Q: What surface does this antibody Fv cover on its target, a pyridoxamine 5'-phosphate oxidase N-terminal domain-containing protein from Actinomycetes?

Target: MKDWNDAARLFSTTAVAHLATLQPDGAPQVVPLWIDRHGDDALVLFSGAGSRKDRNITRDARVALSITAPDDPYVMAAVRGTVVERVEGEAGMALIDGLSQKYAGKPYGVREGLVAFIIRPTSWWSHDYGDAG

Starting Fv: VH: EVQLQESGPSLVKPSQTLSLTCSVTGDSVTSDYWSWIRKFPGNKLEYMGYISYSGSTLYHPSLKSRISITRDTSKNQYYLQLNSVTTEDTATYYCARDLLDYWGQGTSVTVSS VL: DIVLTQSPATLSVTPGDSVSLSCRASQSVGDELHWYQQKSHESPRLLIKYADELESGIPSRFSGSGSGTDFTLSINSVETEDFGMYFCQQNDEGQYTFGGGTKLEIK

Co-folded model of the target and the binder:
């Protein structure tokens, strides 16, 4: 039985995640980005408004994520999910500042033209191969 | 087919407000990003700002104190208002969609007394 | 502020030549870099999106390459209708800027 908390643990760290989105022709786009847990059962990330990932998500909310521990590629998680909320304005900036505080120790420098996304996971797995190497 | 058409005055006096309209057919002003761009004499382009499908706006920092982009969803139009113009605002003004994949034909605006 | 520097400012060529136009960003923009053509008395036309994706309806003699800070637009065997201005544009992190342009003219 796969526990969300086991998969979600890496997303609370300063590891960089890789987000997959769907392009208009169905081909994947994958980008590295900052991410965090959002409440008990979701993830949060952000983008520039009008970016490729914003356009892809707005067209097709299905996404996937992978993440590995910064110093151990055998500690990993993957998530498939759906973007359920696109957050603009001050509320969006509060989420983005939380991410910036986690990764950079300070509020985010860009103050407008950004959007946050809340992702509801639909399936996930995690592995810890710590004794393999 | 998506089409955009600019309309408005071709001559504006200094210190007045420049007001332009972009009429959109073949798409909704609530379904994408809708931009204003201008081209100065000397072939330099400047991105002025957008209004998004949610109604959020973003403006070029140098214009922020005097620009306003609005829309009227019932007419499927969006608007540029640029206050306190000077001769340095003389340009061809374009409206454009999204990743700037569809452009209007442009409207030439001269600021002169 | 992200500055896009295009070079050369003017490129004089004979039809049939192959050319490369450069766009350099002052900081990384990932692949959020797009190329436009503007002929005299026309509106700009999107040629290449996301550094290397040819826009529908654009001839295959156009191609784009690069990522991060260094981008190139290539035209294989320039045709007479290709003369005009070429601009790069980026929209990383909600910052929308244009390069200064390259004029492609007949030698």
């Amino acid at each position: 039985m796969k526990d969300w908390n086991d998969a979600a643990r890496l997303f609370s760290t300063t590891a960089v995640a890789h987000l997959a989105t769907l392009q208009p022709d169905g081909a994947p786009q994958v980008v590295p980005l900052w991410i965090d847990r959002h409440g008990d059962d979701a993830l949060v990330l952000f983008s520039g408004a009008g970016s490729r990932k914003d356009r892809n998500i707005t067209r097709d909310a299905r996404v996937a994520l992978s993440i590995t521990a910064p110093d151990d590629p055998y500690v990993m998680a993957a998530v498939r999910g759906t973007v359920v909320e696109r957050v603009e304005g001050e509320a969006g900036m509060a989420l983005i500042d939380g991410l910036s505080q986690k990764y950079a120790g300070k509020p985010y420098g860009v103050r407008e033209g950004l959007v946050a996304f809340i992702i509801r996971p639909t399936s996930w797995w995690s592995h810890d191969y710590g004794d393999a190497g | 087919e998506v089409q955009l058409q600019e309309s408005g005055p071709s001559l504006v006096k200094p210190s007045q407000t420049l007001s332009l309209t972009c009429s959109v057919t073949g798409d909704s002003v609530t379904s994408d990003y809708w931009s204003w761009i201008r081209k100065f004499p000397g072939n330099k382009l400047e991105y002025m700002g957008y209004i998004s499908y949610s109604g959020s706006t973003l403006y070029h920092p140098s214009l922020k104190s005097r620009i306003s982009i609005t829309r009227d969803t019932s007419k499927n139009q969006y608007y540029l208002q640029l206050n306190s113009v000077t001769t340095e605002d003389t340009a061809t003004y374009y409206c454009a969609r999204d990743l700037l994949d569809y452009w209007g034909q442009g409207t030439s605006v001269t600021v002169s007394s | 502020d992200i500055v896009l520097t295009q070079s050369p400012a003017t490129l004089s060529v004979t039809p049939g030549d192959s050319v490369s136009l450069s766009c350099r960003a002052s900081q990384s923009v990932g692949d959020e870099l797009h190329w436009y053509q503007q002929k005299s008395h026309e509106s700009p036309r999107l040629l290449i999106k996301y550094a290397d994706e040819l826009e529908s309806g654009i001839p295959s003699r156009f191609s784009g390459s690069g990522s991060g800070t260094d981008f190139t637009l290539s035209i294989n065997s320039v045709e007479t209708e290709d003369f005009g201005m070429y601009f790069c544009q980026q929209n990383d992190e909600g910052q929308y800027t244009f390069g200064g342009g390259t004029k492609l003219e007949i030698k």

A: It covers a loop, Ala49 to Ser51, and the following helix, which carries positively charged Arg52, Lys53 and Arg55. Nearby are the strand residue Arg86 and the loop residues Glu88, Tyr108 and Glu112. Numbering is sequential along each chain, and residues without a heavy-chain or light-chain label are the target's. Every structure and every gain, loss or tie here is computed, not measured.

Q: What does heavy-chain Tyr33Phe/Ser56Glu do?

A: Predicted affinity is about unchanged. Heavy-chain Phe33 still rests against Ala49 and Gly50 but, lacking a hydroxyl, gives up hydrogen bonds to Asp54, Arg86 and the Gly50 backbone. Heavy-chain Glu56 replaces a hydrogen bond to Glu88 with contact between like charges. Why this costs so little is unclear. The starting design remains the parent sequence, against which variants are compared.

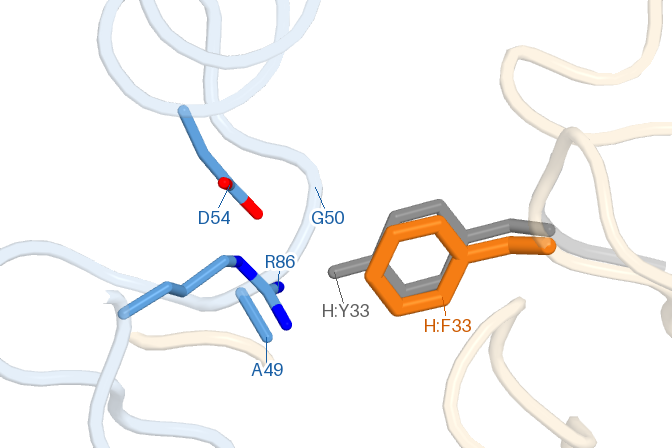
Heavy-chain Tyr33Phe near Ala49, Gly50, Asp54 and Arg86, with the old side chain gray, the new one orange and target residues blue. Only one of the repeated predictions is pictured each time, with dashes for its possible hydrogen bonds; a bond that most other predictions lack is treated as absent in the text.

Q: And light-chain Gly30Asp/Glu32Asp?

A: This is a predicted gain, and both mutations enter the parent sequence. Light-chain Gly30 has no stable contact, whereas aspartate there forms a salt bridge with Lys53. The shorter acid at light-chain 32 keeps its contact with Ser51 and its hydrogen bond to the Arg52 backbone. The added charge pair plausibly helps, though the mutations come together and other contacts shift too.

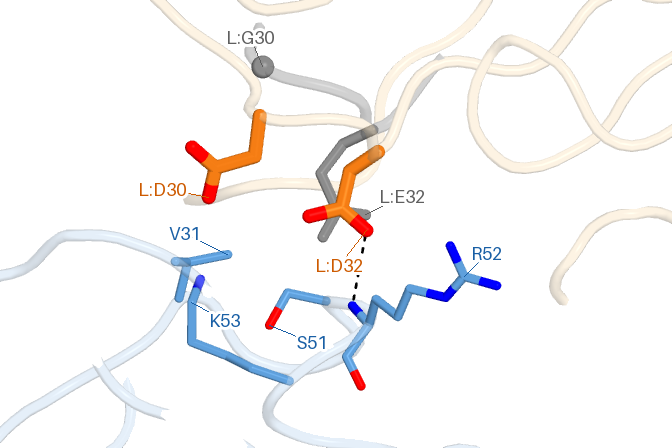
Light-chain Gly30Asp/Glu32Asp near Ser51, Arg52 and Lys53.

Q: What about heavy-chain Asp98Lys with light-chain Tyr96Met?

A: Predicted affinity is far lower, and the complex cannot be modelled reliably. In the parent sequence, heavy-chain Asp98 pairs with Arg55, and light-chain Tyr96 hydrogen-bonds to the Ala49 backbone. Lysine may repel the arginine, and methionine has no hydroxyl to offer.

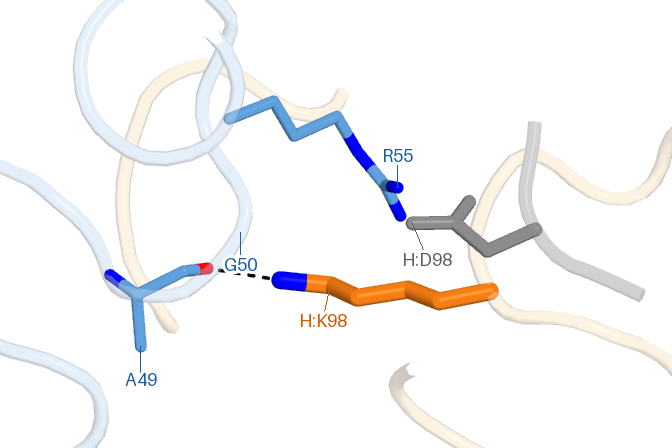
Heavy-chain Asp98Lys near Ala49, Gly50 and Arg55.

Q: How does light-chain Gly94Tyr/Tyr96Ala fare?

A: It comes out far behind in the prediction. Tyrosine at light-chain 94 lies against Val110 and Glu112, which glycine only grazes. But light-chain Ala96 loses the bond to Ala49, and light-chain Asn91 loses its bond to the Gly50 backbone. The added surface may not make up for a looser hold on this loop.

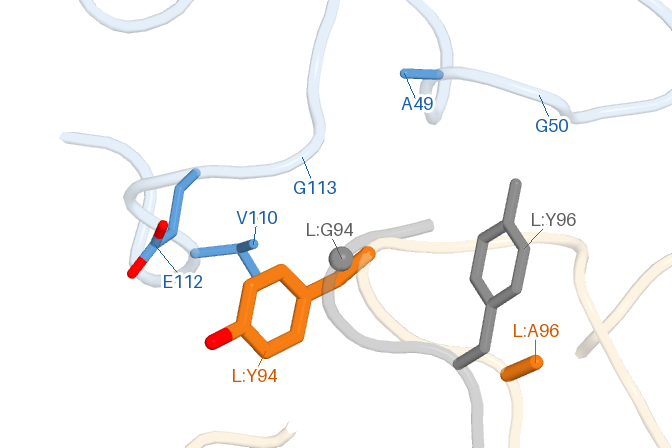
Light-chain Gly94Tyr/Tyr96Ala near Ala49, Gly50, Val110 and Glu112.

Q: What happens with light-chain Asp31Glu/Asp92Ser?

A: The prediction is roughly level, so the parent sequence stays. The longer acid at light-chain 31 keeps a hydrogen bond to Gln29 and leans against it, but loses the salt bridge with Arg52. Light-chain 92, in CDR-L3, only brushes the target with either side chain.

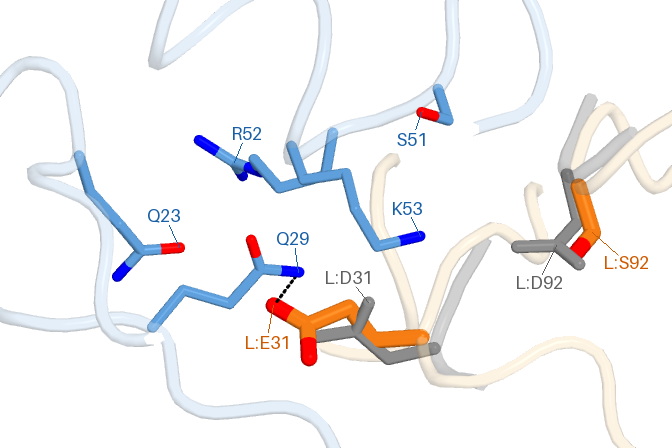
Light-chain Asp31Glu/Asp92Ser near Gln29, Ser51, Arg52 and Lys53.

Q: And heavy-chain Tyr33Arg with light-chain Asp31Ala?

A: Predicted affinity is lower. Heavy-chain Arg33 loses the tyrosine's bonds to Gly50, Asp54 and Arg86 and brings positive charge close to Arg55. Light-chain Ala31 gives up its bonds to Gln29 and Arg52. Both mutations make the binder more positive, which probably suits this helix poorly.

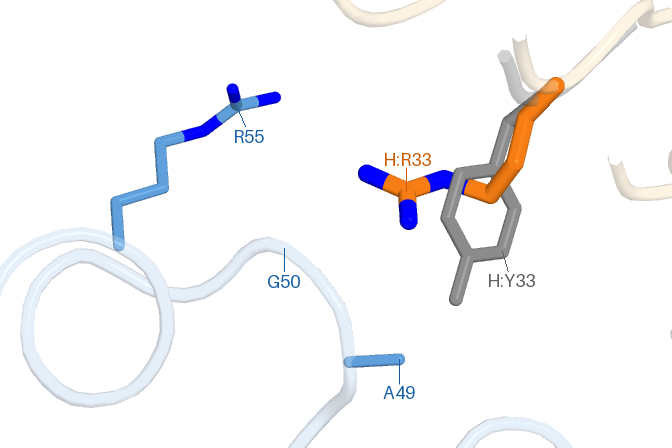
Heavy-chain Tyr33Arg near Ala49, Gly50 and Arg55, with the earlier binder superimposed on the variant's pose.

Q: What follows from heavy-chain Ser54Lys with light-chain Tyr50Arg?

A: A large predicted loss, with no trustworthy model of the complex. In the parent sequence, heavy-chain Ser54 hardly reaches Glu88, while the light-chain Tyr50 ring lies against Arg52. Replacing that ring with another arginine could cause repulsion, though the lysine's share is unknown.

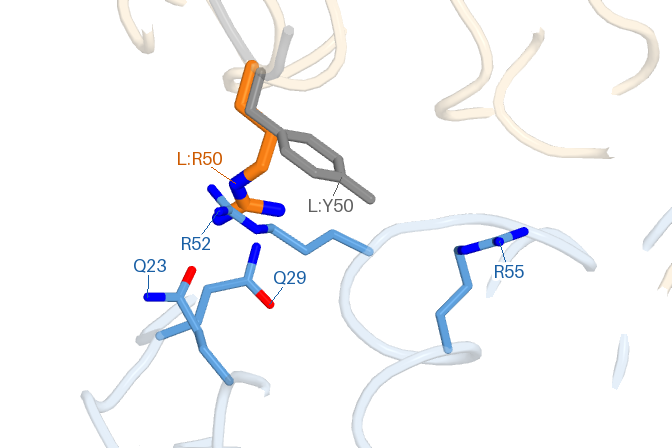
Light-chain Tyr50Arg near Gln29, Arg52 and Arg55, with the variant superimposed on the earlier design's pose.

Q: How about light-chain Asp32Glu/Tyr50His?

A: The variant falls far behind in the prediction. Glutamate, restored at light-chain 32, makes the same contacts as aspartate, and light-chain His50 still meets Arg52. Heavy-chain Leu58 loses touch with Gly113, but the contacts do not explain so large a drop.

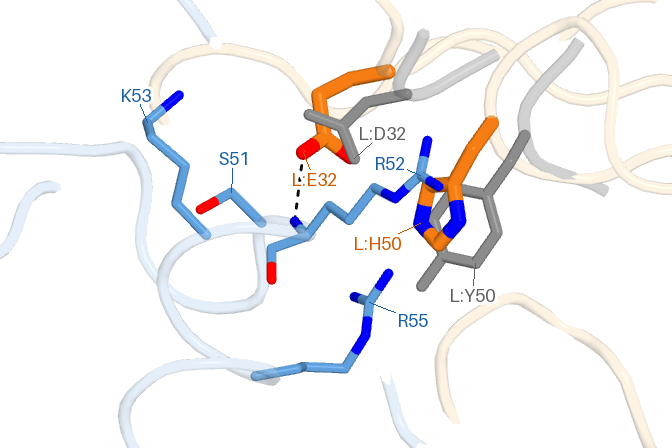
Light-chain Asp32Glu/Tyr50His near Ser51, Arg52, Lys53 and Arg55.

Q: What does light-chain Asn91Leu/Glu93Trp give?

A: A predicted loss. Leucine at light-chain 91 cannot make asparagine's hydrogen bond to the Gly50 backbone. At light-chain 93, glutamate hydrogen-bonds to Tyr108 and nestles against it and Leu114, whereas tryptophan sits against Phe46 and Ser47, perhaps too bulky for the original spot.

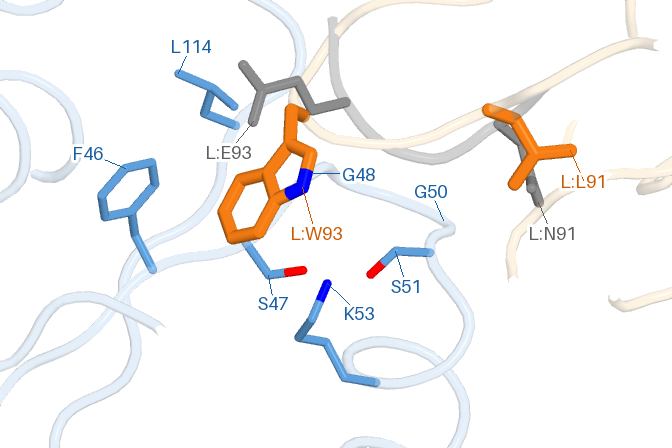
Light-chain Asn91Leu/Glu93Trp near Phe46, Ser47, Gly50 and Leu114.

Q: And heavy-chain Asp98Gly with light-chain Glu93Phe?

A: Predicted affinity is higher, and this becomes the parent sequence. Light-chain Phe93 gives up the hydrogen bond to Tyr108 but contacts Tyr108, Val110 and Leu114, a largely nonpolar patch that should suit it. Heavy-chain Gly98 drops the salt bridge with Arg55, so that bridge appears dispensable in this combination.

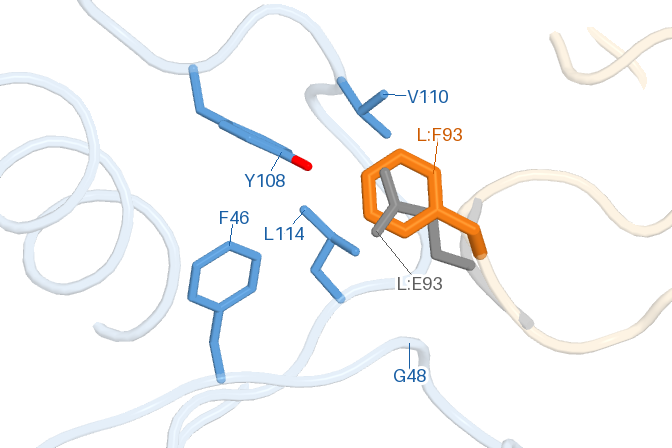
Light-chain Glu93Phe near Tyr108, Val110 and Leu114.

Q: What about heavy-chain Asp32Ser with light-chain Asp32Asn?

A: The predicted loss is large, and no dependable pose emerges. In the parent sequence, heavy-chain Asp32 forms a salt bridge with Arg55, while light-chain Asp32 touches Ser51 and Arg52 and bonds to the Arg52 backbone. Removing two negative charges likely weakens attraction to the basic helix.

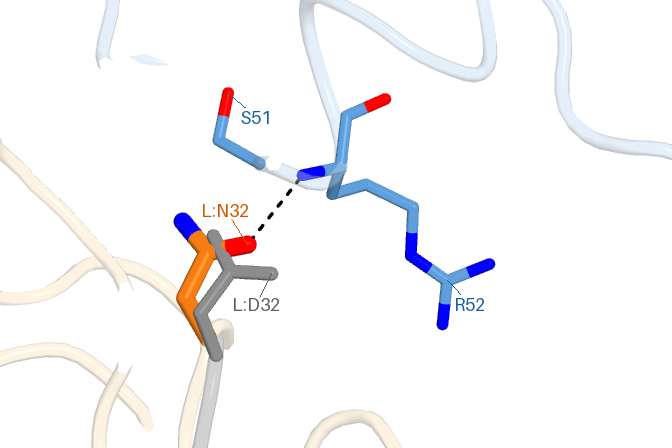
Light-chain Asp32Asn near Ser51 and Arg52.

Q: How does heavy-chain Tyr50Gly/Tyr53Asp compare?

A: Predicted affinity is much lower. Heavy-chain Tyr53 hydrogen-bonds to Arg86, but aspartate makes no lasting contact despite its complementary charge, perhaps being too short. Heavy-chain Tyr50 only skims Ala49 and Gly113, and glycine loses even that. Several light-chain contacts also disappear, suggesting these rings support the wider fit.

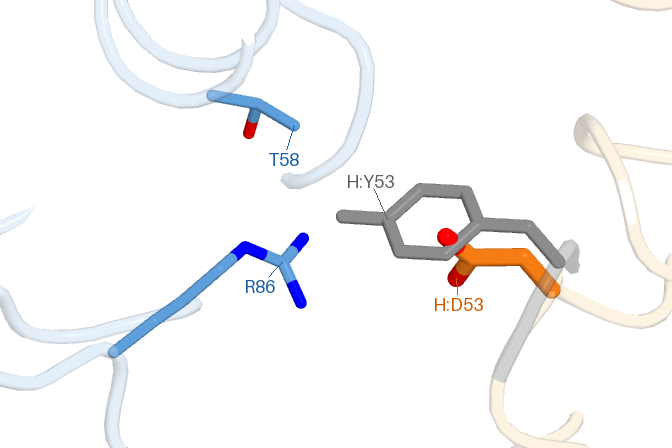
Heavy-chain Tyr53Asp near Thr58 and Arg86.

Q: And heavy-chain Asp32Ser with light-chain Glu53Asp?

A: This comes out far behind in the prediction. Heavy-chain Ser32 loses the salt bridge with Arg55, and light-chain Asp53, one carbon shorter than glutamate, loses the one with Arg52. Keeping the charge seems insufficient without the reach, though neither mutation appears alone.

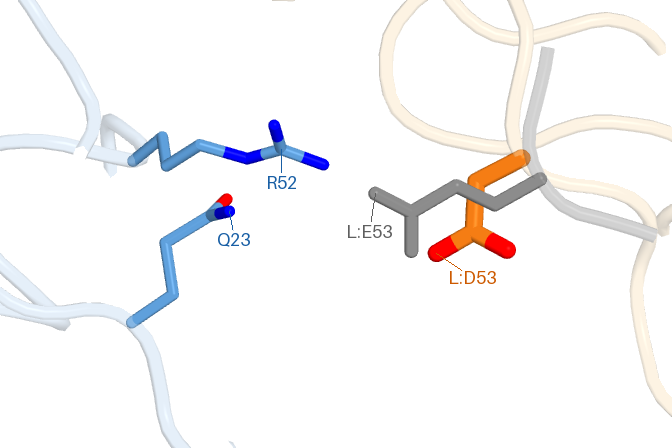
Light-chain Glu53Asp near Gln23 and Arg52.

Q: What does heavy-chain Ser54Asn with light-chain Phe93Ile do?

A: It comes out ahead in the prediction, and both mutations are kept. Heavy-chain Asn54 hydrogen-bonds to Glu88, which serine scarcely touches in the parent sequence. Light-chain Ile93 lets go of Val110 but holds Tyr108 and Leu114, while light-chain Asp92 gains a backbone-to-backbone hydrogen bond with Gly48. The smaller side chain may let CDR-L3 settle closer.

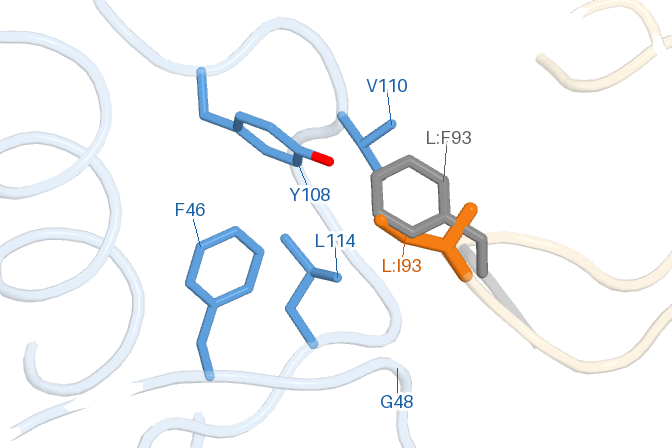
Light-chain Phe93Ile near Gly48, Tyr108, Val110 and Leu114.

Q: What about heavy-chain Gly98Trp with light-chain Ile93Trp?

A: Predicted affinity is lower. Heavy-chain Trp98 adds contact with Gly50 and Arg55, but light-chain Trp93 leaves Tyr108 and Leu114 for Phe46, Ser47 and Lys53. Light-chain Asn91 and Asp92 lose their bonds to the Gly50 and Gly48 backbone, suggesting that the extra bulk displaces CDR-L3.

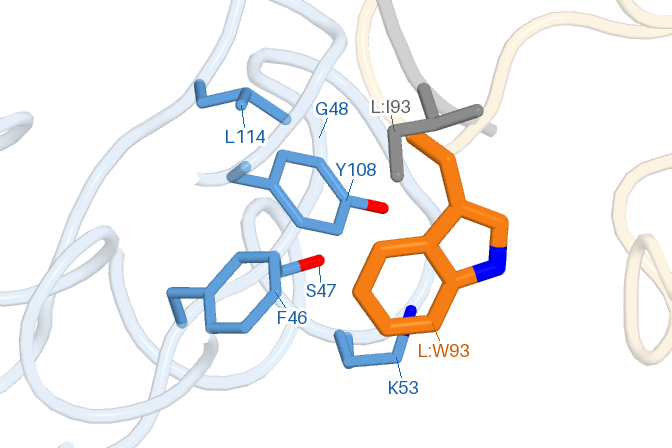
Light-chain Ile93Trp near Phe46, Ser47, Lys53, Tyr108 and Leu114.

Q: Which design is best overall?

A: The one carrying heavy-chain Ser54Asn/Asp98Gly and light-chain Gly30Asp/Glu32Asp/Glu93Ile. Its predicted affinity is far higher than the starting design's, and its interface is modelled with confidence.

Final Fv: VH: EVQLQESGPSLVKPSQTLSLTCSVTGDSVTSDYWSWIRKFPGNKLEYMGYISYNGSTLYHPSLKSRISITRDTSKNQYYLQLNSVTTEDTATYYCARGLLDYWGQGTSVTVSS VL: DIVLTQSPATLSVTPGDSVSLSCRASQSVDDDLHWYQQKSHESPRLLIKYADELESGIPSRFSGSGSGTDFTLSINSVETEDFGMYFCQQNDIGQYTFGGGTKLEIK

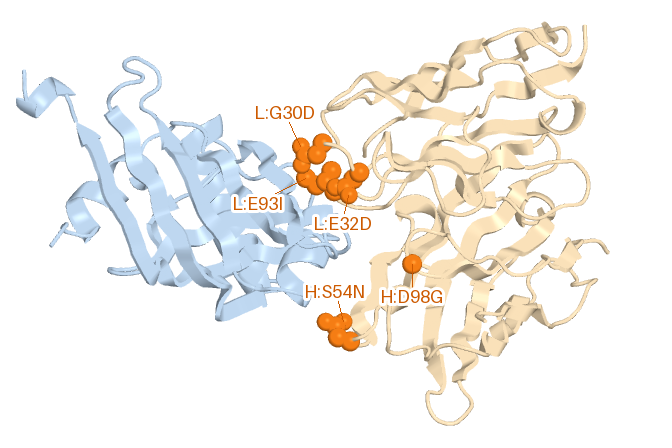
The whole final complex, with the target pale blue, the binder pale orange and side chains that differ from the start as orange spheres.

Q: What does this target want from a binder?

A: The predictions favor acids around the basic helix: light-chain Asp30 and Asp92 at Lys53, light-chain Asp31, Asp32 and the longer Glu53 at Arg52, and heavy-chain Asp32 at Arg55, with light-chain Tyr50 lying against Arg52. They favor hydrogen bonds to the Ala49 and Gly50 backbone from light-chain Tyr96 and Asn91. Heavy-chain Tyr33 bonds there too, although a variant with phenylalanine holds level.

At the edges, they favor a medium-sized nonpolar residue at light-chain 93 against Tyr108 and Leu114, and neutral hydrogen-bonding groups at heavy-chain 54 and 56 facing Glu88, while heavy-chain Leu58 and Lys64 meet Glu112. They disfavor positive charge near the helix, tryptophan at light-chain 93, and replacing tyrosine at light-chain 50 or 96 or heavy-chain 50 and 53. Since every variant pairs two mutations, these preferences at single positions remain inferences.